Target, polynucleotide kinase from Phyllobacteriaceae: MSGWIGVDFDRTLAVYNGWKGYNHLGEPIMPMVDRIKRWLANGVEVRIFTARWCDVENRQTLQTLMHAWLAKLDIPPLKITNEKDFDTIEIWDDIAVGVEPNTGQCRMGPTGRPLW

Starting antibody Fv, numbered sequentially along each chain: VH: EVQLQESGPSLVKPSQTLSLTCSVTGDTSNIYYYSWIRKFPGNKLEYMGYILNSGVTYYHPSLKSRISITRDTSKNQHYLQLSSVTTEDTATYYCANDGGDYWGEGTLVTVSA VL: DIVLTQSPATLSVTPGDSVSLSCRASQSIDDNLHWYQQKSHESPRLLIKYADYLHSGIPSRFSGSGSGTDFTLSINSVETEDFGMYFCQQNEDWPYTFGGGTKLEIK

Backbone model:
């Protein structure tokens, strides 16, 4: 598979119960951790796709903290981004709405909201 | 604005423990970890390790058996201990914040008999 | 460990010259490369973050470029206060590492 899969951090890869500062990264969500490990074992590039990367001034801090978090799980340092590019193949995110291509129809709607 | 200052003995005998203090002043609300870096004679820099605000530490693999980084949050200080030193540990030792914006002045530590 | 190789080891220039300093990584580090300046008897000073982002308070005559394995620090019209050591540093993988440095000196 060519390209990369983006995985959101908060509520997708790690438990999130509200903002508690940069040095508070939640407990790992093991089904997602295991999925990432299988992708990496099959040569698929994975990136952390997170709104936390929007704070340019704190990127070095965030990168160090996230790489340390990943290392405890035996996951190598993953690239961190908040942007898609032409090589993006999938996004895994708890707030995403899946859409059926070229139709405007949802495959799944937002959690807990009526479909519009 | 943050200021960091290293302090401790400038001369240590081989086999002893090198102990340094980094004192931090100013607004630390946006600092999330502190690092120790050393500069050898000949301008070679080594990133020794860091300590998170939680107290969790990460060390250079080559130093892992000899290094300890700790902190006292009530004093805004963090400490470096390097055990079983040799003359190869002679260097200028710096503390720095996350992101590398602020560095201490550095302190030269000479290891000799 | 990721090795950063800086060249040249020494660069002798006259104030007003424009110069480029090279840093090469032993493996791809994407844009995870930072530049520091260190003058005699001073602490390192952060110049450039993530290959090309100019740190706050650094003069615009400094710029950075590159990605992957080959990186360049450029100084447009060197001033007398620019002489000293320049180091690159990577944060792609632990342990973080520094290059061996380039000495910028007056010709």
């Amino acid at each position: 598979m060519s390209g990369w899969i983006g995985v959101d951090f908060d509520r997708t890869l790690a438990v999130y119960n509200g903002w508690k500062g940069y040095n508070h990264l939640g407990e790992p969500i093991m089904p997602m951790v295991d999925r990432i490990k299988r992708w990496l074992a099959n040569g698929v590039e994975v990136r952390i796709f997170t709104a936390r990367w929007c704070d340019v001034e704190n990127r070095q801090t965030l990168q160090t903290l996230m790489h340390a978090w990943l290392a405890k799980l035996d996951i190598p340092p993953l690239k961190i981004t908040n942007e898609k590019d032409f090589d993006t193949i999938e996004i895994w995110d708890d707030i995403a709405v899946g859409v059926e291509p070229n139709t405007g129809q949802c495959r799944m709607g937002p959690t807990g909201r009526p479909l519009w | 604005e943050v200021q960091l200052q290293e302090s401790g003995p400038s001369l240590v005998k081989p086999s002893q423990t090198l102990s340094l203090t980094c004192s931090v002043t100013g607004d630390t609300s946006n600092i999330y970890y502190y690092s120790w870096i050393r500069k050898f004679p000949g301008n070679k820099l080594e990133y020794m390790g860091y300590i998170l605000n939680s107290g969790v530490t990460y060390y250079h693999p080559s130093l892992k058996s000899r290094i300890s980084i700790t902190r006292d949050t009530s004093k805004n200080q963090h400490y470096l201990q390097l055990s079983s030193v040799t003359t190869e540990d002679t260097a200028t030792y710096y503390c720095a914040n996350d992101g590398g914006d602020y560095w201490g002045e550095g302190t030269l530590v000479t290891v000799s008999a | 460990d990721i090795v950063l190789t800086q060249s040249p080891a020494t660069l002798s220039v006259t104030p007003g010259d424009s110069v480029s300093l090279s840093c090469r990584a032993s493996q791809s580090i994407d844009d995870n490369l930072h530049w520091y300046q260190q003058k005699s008897h001073e602490s390192p000073r952060l110049l450039i973050k993530y290959a090309d982002y100019l740190h706050s308070g650094i003069p615009s005559r400094f710029s950075g470029s590159g990605s992957g394995t080959d990186f360049t620090l450029s100084i447009n019209s060197v001033e007398t206060e620019d002489f000293g050591m320049y180091f690159c540093q990577q944060n792609e993988d632990w342990p973080y590492t520094f290059g061996g440095g380039t000495k910028l000196e007056i010709k």

All structures and binding effects here are model predictions, and experiments might show otherwise.

## Mutant 1

Heavy-chain S54D, compared with the starting design, was predicted to enhance affinity. Ser54 in CDR-H2 had no steady target contact, whereas aspartate formed a salt bridge with target Lys72. That charge pairing probably explained the gain, and the substitution was kept.

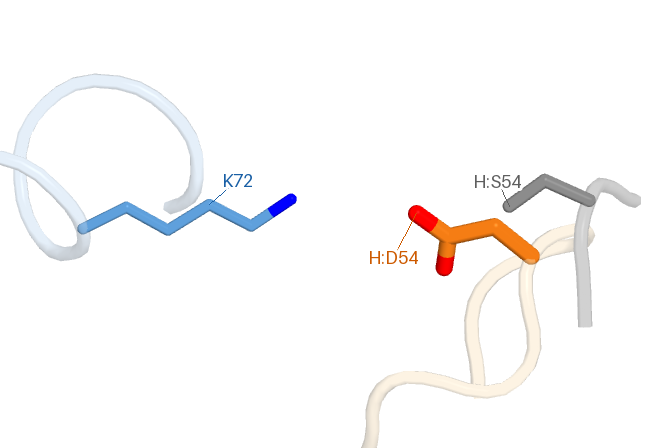
Heavy-chain S54D and target Lys72, with the old side chain gray, the new one orange and the target blue. Only one of the repeated predictions is pictured each time, with dashes for its possible hydrogen bonds; the description keeps to bonds found in a majority of the models.

## Mutant 2

With heavy-chain Y58R + light-chain N91S, the predicted verdict for binding was impairment. In CDR-H2, arginine gave up the tyrosine's packing on target Ala68. In CDR-L3, serine retained the backbone hydrogen bond to target Gln63 and touched Gln60, but light-chain Asn32 and His34 lost their contacts with those respective glutamines. Either substitution could have been responsible, and neither was kept.

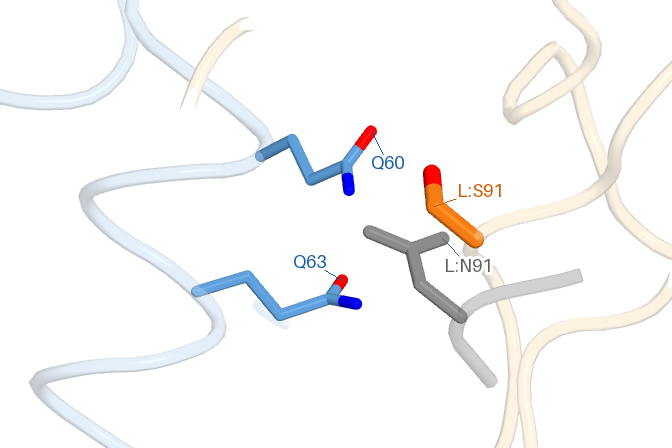
Light-chain N91S with target Gln60 and Gln63.

## Mutant 3

Light-chain H34L was evaluated as strongly detrimental to predicted binding. His34 in CDR-L1 had packed against target Gln60, and with leucine the complex could not be modelled reliably. A purely hydrophobic side chain may have suited the glutamine's polar surroundings poorly. Histidine stayed.

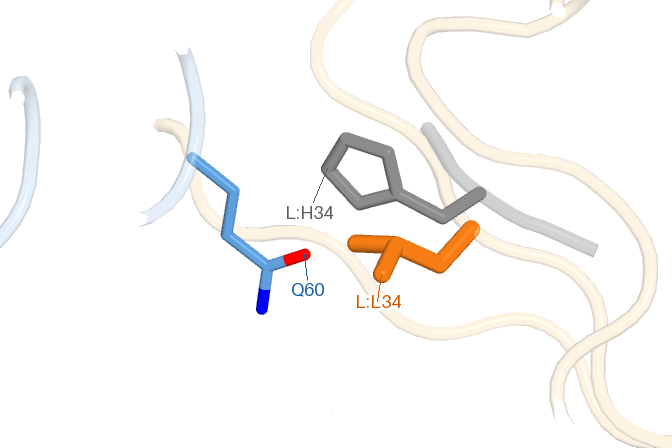
Light-chain H34L with target Gln60.

## Mutant 4

Light-chain Y50F + S56G, both in CDR-L2, severely impaired predicted binding and left no dependable pose. Tyr50 had packed against target Trp53, Arg59 and Gln60, hydrogen-bonding to Gln63 and the backbone of Arg59 and Gln60. Ser56 had only grazed target Glu57. Losing the tyrosine hydroxyl was therefore the likelier cause, and the pair was dropped.

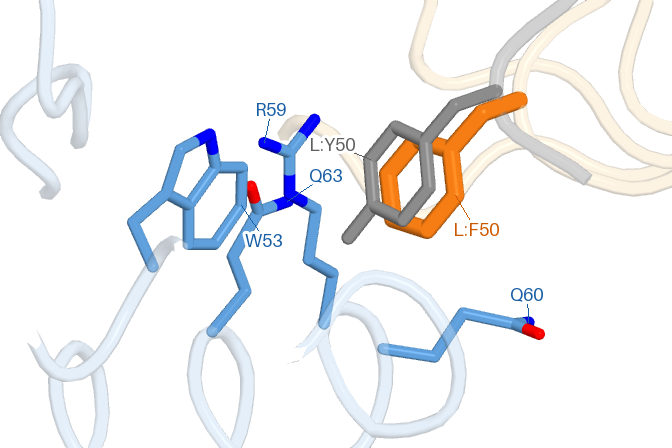
Light-chain Y50F with target Trp53, Arg59, Gln60 and Gln63.

## Mutant 5

For heavy-chain Y32H + light-chain E92K, the predicted outcome was a gain of affinity. In CDR-H1, the smaller ring still packed on target Asn23 and Thr61 but exchanged Leu65 for Tyr22. Position 92 in CDR-L3 stayed peripheral, and light-chain Asp30 lost a salt bridge to target Lys79. These contacts did not explain the gain. Both substitutions were carried forward.

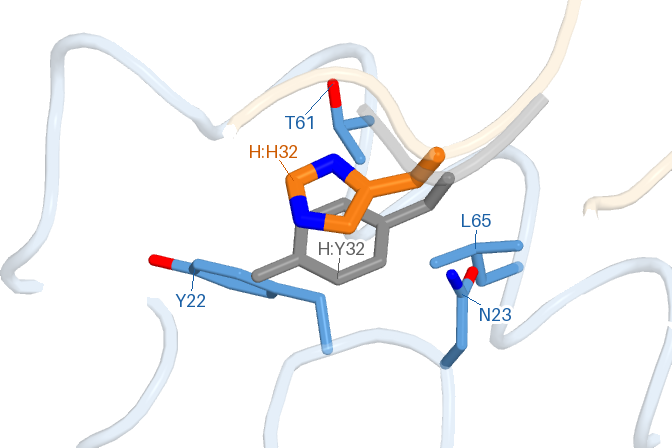
Heavy-chain Y32H with target Tyr22, Asn23, Thr61 and Leu65.

## Mutant 6

In silico, the affinity of light-chain K49R + Y96W improved over the best design so far. At framework position 49, arginine kept the salt bridge to target Glu57 and traded a hydrogen bond to its backbone for one to Gln60. In CDR-L3, tryptophan packed on target Thr64, where tyrosine had hydrogen-bonded. Arginine's ability to span two partners and the broader ring could each have helped. Both were kept.

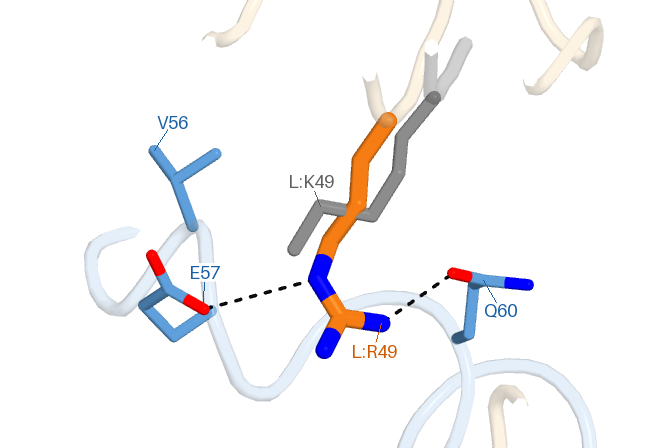
Light-chain K49R with target Val56, Glu57 and Gln60.

## Mutant 7

Heavy-chain H32Y + light-chain H34K + R49Q + Y50H, compared with the best design so far, was predicted to reduce affinity sharply. Heavy-chain Tyr32 preserved the histidine's contacts, and light-chain Lys34 added a hydrogen bond to target Gln60. However, neutral Gln49 lost the salt bridge to target Glu57 and the bond to Gln60, while the shorter His50 shifted toward target Val56, leaving Trp53, Gln60 and Gln63. Those losses probably dominated, and the set was discarded.

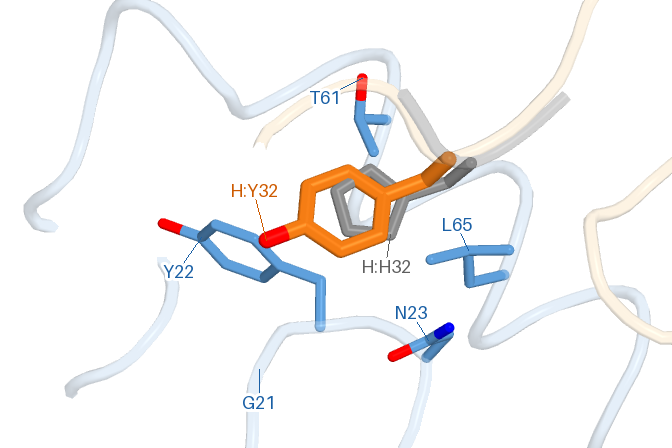
Heavy-chain H32Y with target Gly21, Tyr22, Asn23, Thr61 and Leu65.

## Mutant 8

With heavy-chain G100L + light-chain L54R + K92E + D93S, the predicted verdict was improvement. Position 100 in CDR-H3 and positions 92 and 93 in CDR-L3 had no steady target contact before or after, and position 54 in CDR-L2 only skimmed target Glu57. Elsewhere, light-chain His55 gained packing on target Glu57 and heavy-chain Tyr33 on Thr61, while heavy-chain Asp98 lost its hydrogen bond to Thr61. The effect may have been indirect, since the contacts offered no clear explanation. All were kept, restoring the original light-chain Glu92.

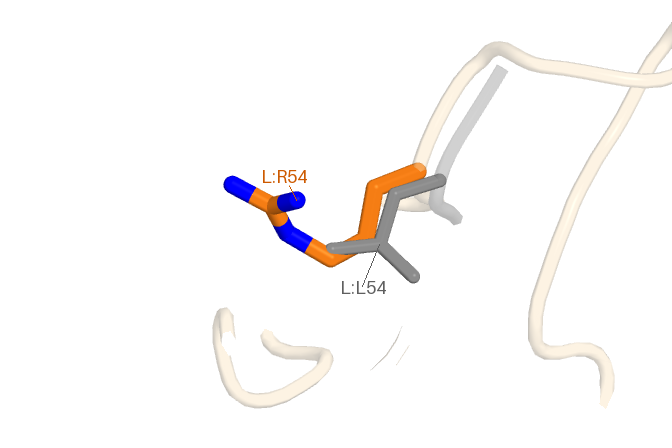
Light-chain L54R, with no target residue close enough to be drawn.

## Mutant 9

Heavy-chain L52I + D54N + light-chain Y50F + S56V was evaluated as highly detrimental to predicted binding. In CDR-H2, Ile52 gained packing on target Leu65, but neutral Asn54 lost the bridge to Lys72. Light-chain Phe50 preserved the tyrosine's packing without its hydrogen bonds, and Val56 lost a backbone hydrogen bond to target Glu57. Packing apparently could not replace these polar contacts, and the mutant was set aside.

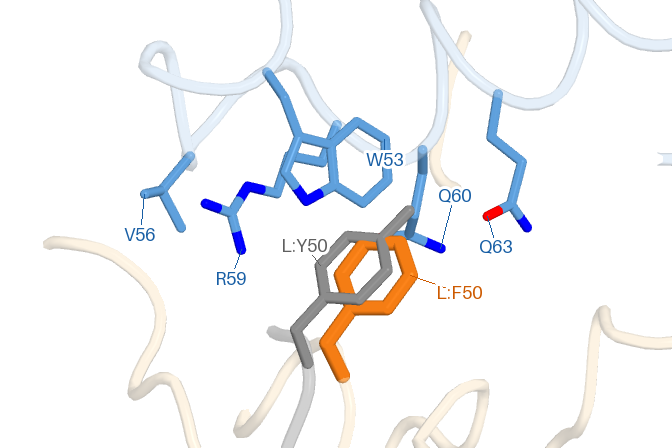
Light-chain Y50F with target Trp53, Val56, Arg59, Gln60 and Gln63.

## Mutant 10

Heavy-chain Y33F + light-chain R49K + H55Q + W96Y greatly weakened predicted binding. In CDR-H1, Phe33 still packed but could not hydrogen-bond to target Thr64, although light-chain Tyr96 now did. Light-chain Lys49 kept the bridge to target Glu57 without the hydrogen bond to Gln60, and Gln55 in CDR-L2 lost the histidine's hold on Glu57. Heavy-chain Asp54 also parted from target Lys72. No single cause stood out, and nothing was kept.

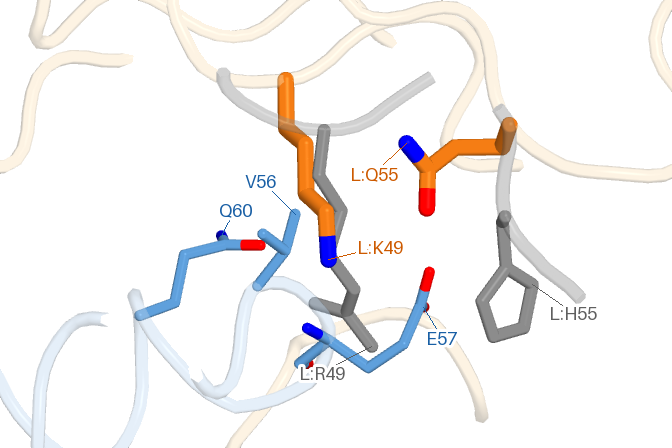
Light-chain R49K + H55Q with target Val56, Glu57 and Gln60.

## Mutant 11

For heavy-chain G99S + light-chain Y50F, the predicted outcome was a large loss of affinity. Position 99 in CDR-H3 remained marginal to the interface. Light-chain Phe50 lacked the tyrosine's hydrogen bonds and packed on target Val56 instead of Trp53. This again implicated the hydroxyl, without isolating it, and both substitutions were dropped.

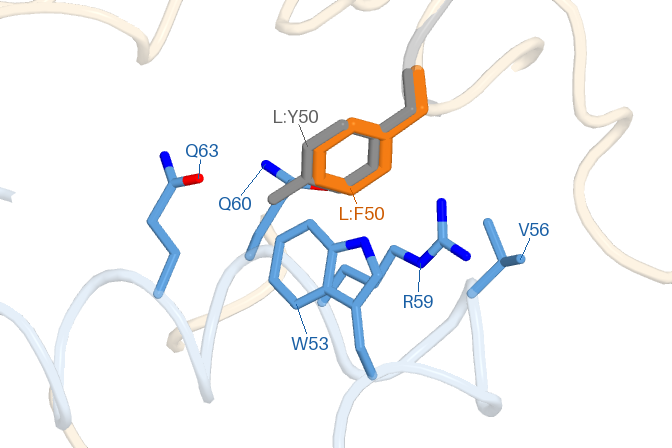
Light-chain Y50F with target Trp53, Val56, Arg59, Gln60 and Gln63.

## Mutant 12

In silico, the affinity of light-chain Y50D fell far below that of the best design so far. Aspartate scarcely reached the target, even with positively charged Arg59 nearby. Light-chain Asn32 also lost its bond to target Gln63, and Arg49 its polar contacts with Glu57 and Gln60. New hydrogen bonds elsewhere did not compensate. This single substitution suggested that Tyr50 also steadied its neighbours, and tyrosine stayed.

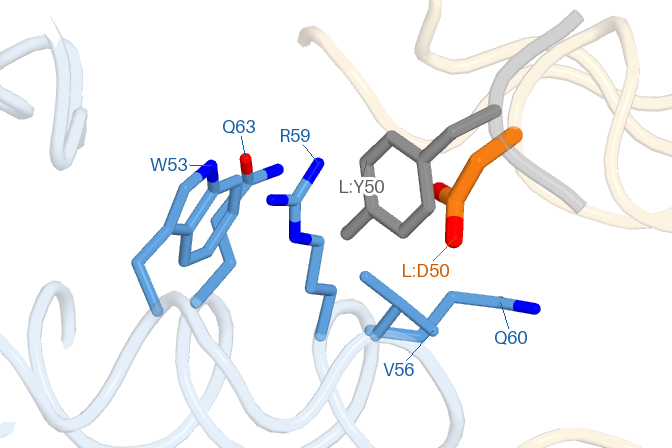
Light-chain Y50D with target Trp53, Val56, Arg59, Gln60 and Gln63.

## Mutant 13

Heavy-chain Y33D + light-chain R54K, compared with the best design so far, was predicted to reduce affinity drastically, and no reliable complex emerged. Tyr33 had packed on target Thr61 and Thr64 and hydrogen-bonded to the latter, whereas Arg54 had hardly met Glu57. Replacing the ring with a short, charged side chain was the more plausible cause. Neither was kept.

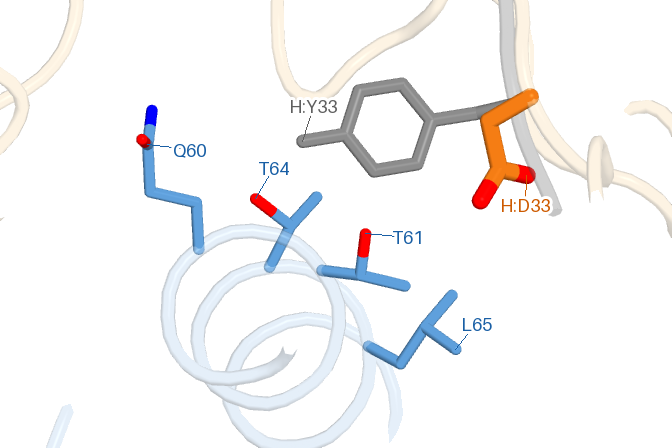
Heavy-chain Y33D, overlaid on the earlier design's pose, with target Gln60, Thr61, Thr64 and Leu65.

## Mutant 14

With heavy-chain Y33N + D98N, the predicted verdict was severe impairment. Asn33 left both target threonines and hydrogen-bonded to Asn23. In CDR-H3, Asn98 exchanged packing on target Thr61 for hydrogen bonds to Gln60 and Thr64, while heavy-chain His32 lost contact with target Thr61 and Leu65. The new bonds apparently could not replace aromatic packing against this helix, and the pair was discarded.

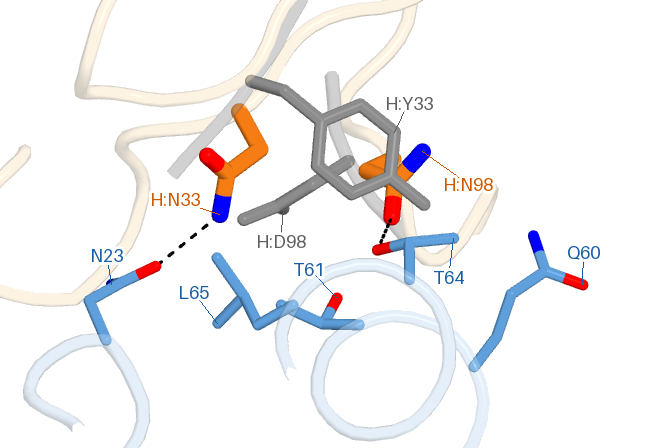
Heavy-chain Y33N + D98N with target Asn23, Gln60, Thr61, Thr64 and Leu65.

## Mutant 15

Heavy-chain Y58N + D98A was evaluated as detrimental to predicted binding. Asn58 lost what had become a faint contact with target Ala68, and Ala98 still packed on Thr61. Such small contact changes did not account for the decline. Neither substitution was kept.

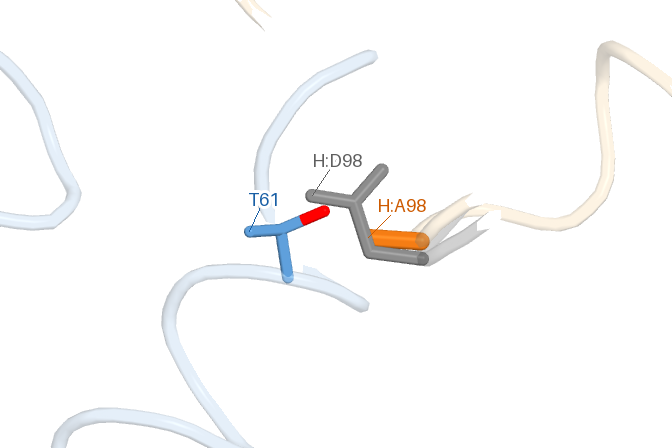
Heavy-chain D98A with target Thr61.

## Mutant 16

Light-chain R49L + N91F strongly impaired predicted binding. Leu49 touched target Glu57 but could supply neither the salt bridge nor the hydrogen bond to Gln60. Phe91 retained the backbone bond to target Gln63 and packed on Gln60, while light-chain Tyr50 lost its packing there and Asn32 its bond to Gln63. Lost charge and crowding were both plausible causes, and the mutant was dropped.

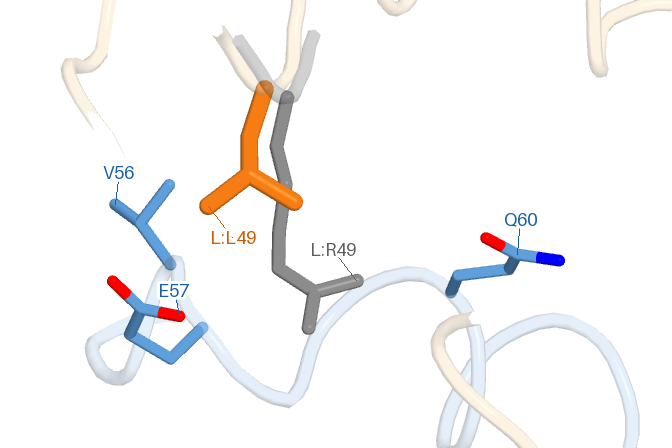
Light-chain R49L with target Val56, Glu57 and Gln60.

## Mutant 17

For heavy-chain D98Y + light-chain D30W + N32L + W96Q, the predicted outcome was a steep loss of affinity, with no trustworthy pose. Heavy-chain Asp98 had packed on target Thr61, and light-chain Trp96 on Thr64. In CDR-L1, Asp30 had paired with target Lys79 and Asn32 had hydrogen-bonded to Gln63, roles their hydrophobic replacements were ill suited to fill. The damage could not be apportioned, and nothing was kept.

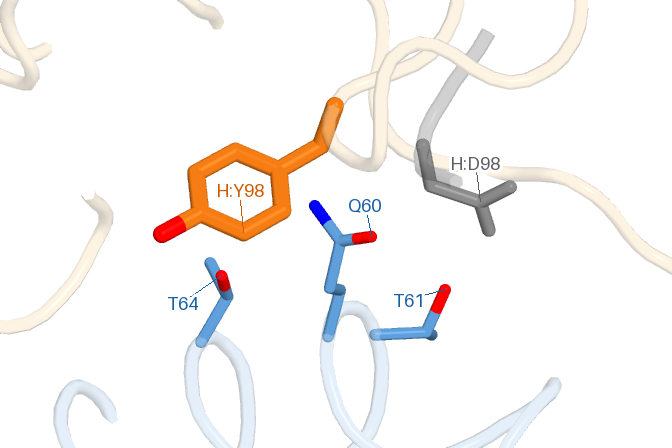
Heavy-chain D98Y, overlaid on the earlier design's pose, with target Gln60, Thr61 and Thr64.

## Mutant 18

In silico, the affinity of heavy-chain Y34W + light-chain I29V + R49K + R54L declined relative to the best design so far. Position 34 in CDR-H1 and position 29 in CDR-L1 made no steady target contact, and light-chain position 54 remained peripheral. Lys49 kept the bridge to target Glu57 but lost Val56 and Gln60, while light-chain His55 lost packing on Glu57. This was consistent with a preference for arginine at 49, though not proof. None was kept.

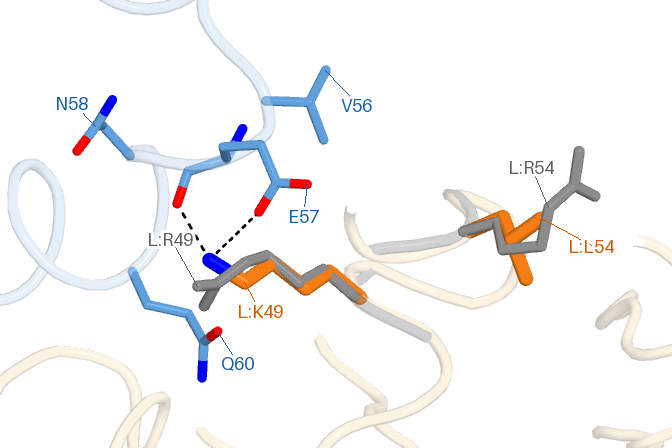
Light-chain R49K + R54L with target Val56, Glu57, Asn58 and Gln60.

## The final design

Mutant 8 was the best overall, with a confidently modelled interface and far better predicted binding than the start. It carried heavy-chain Y32H + S54D + G100L and light-chain K49R + L54R + D93S + Y96W.

Final sequence: VH: EVQLQESGPSLVKPSQTLSLTCSVTGDTSNIHYYSWIRKFPGNKLEYMGYILNDGVTYYHPSLKSRISITRDTSKNQHYLQLSSVTTEDTATYYCANDGLDYWGEGTLVTVSA VL: DIVLTQSPATLSVTPGDSVSLSCRASQSIDDNLHWYQQKSHESPRLLIRYADYRHSGIPSRFSGSGSGTDFTLSINSVETEDFGMYFCQQNESWPWTFGGGTKLEIK

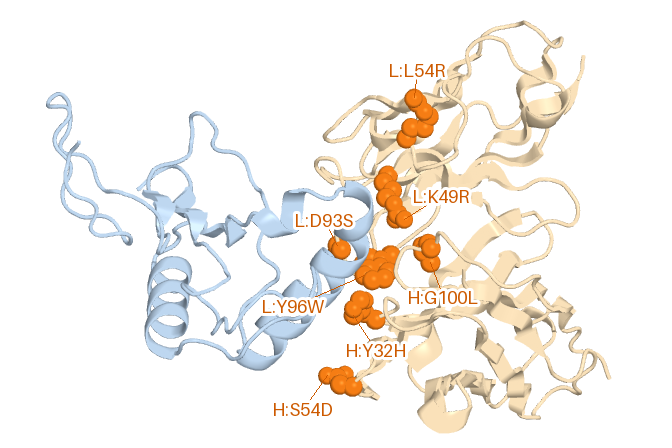
The whole final complex, with the target pale blue, the binder pale orange and side chains that differ from the start as orange spheres.

## What the predictions favored

The predictions favored aromatic rings with hydrogen-bonding groups against the target's helical surface. Light-chain Tyr50 had the strongest support, packing on target Trp53, Arg59 and Gln60 while hydrogen-bonding to Gln63 and the nearby backbone. Every mutant replacing it fared far worse. So did those replacing heavy-chain Tyr33, against target Thr61 and Thr64, although that position was never changed alone. Heavy-chain His32 and Tyr50 and light-chain Trp96 added packing around the same threonines.

The target's charged residues favored complementary partners. Heavy-chain Asp54, facing target Lys72, was the only gain isolated to one substitution. Light-chain Arg49, supported by His55 and Ser56, engaged target Glu57, and light-chain Asp30 met target Lys79. Target Gln60 and Gln63 were best served by polar neighbours, including light-chain His34, Asn32 and the backbone of Asn91.

The predictions argued against leucine at light-chain 34 and, with less certainty because other substitutions came along, against neutralizing light-chain 49 or heavy-chain 54. Above all, they disfavored removing the ring or hydroxyl from light-chain Tyr50 or heavy-chain Tyr33.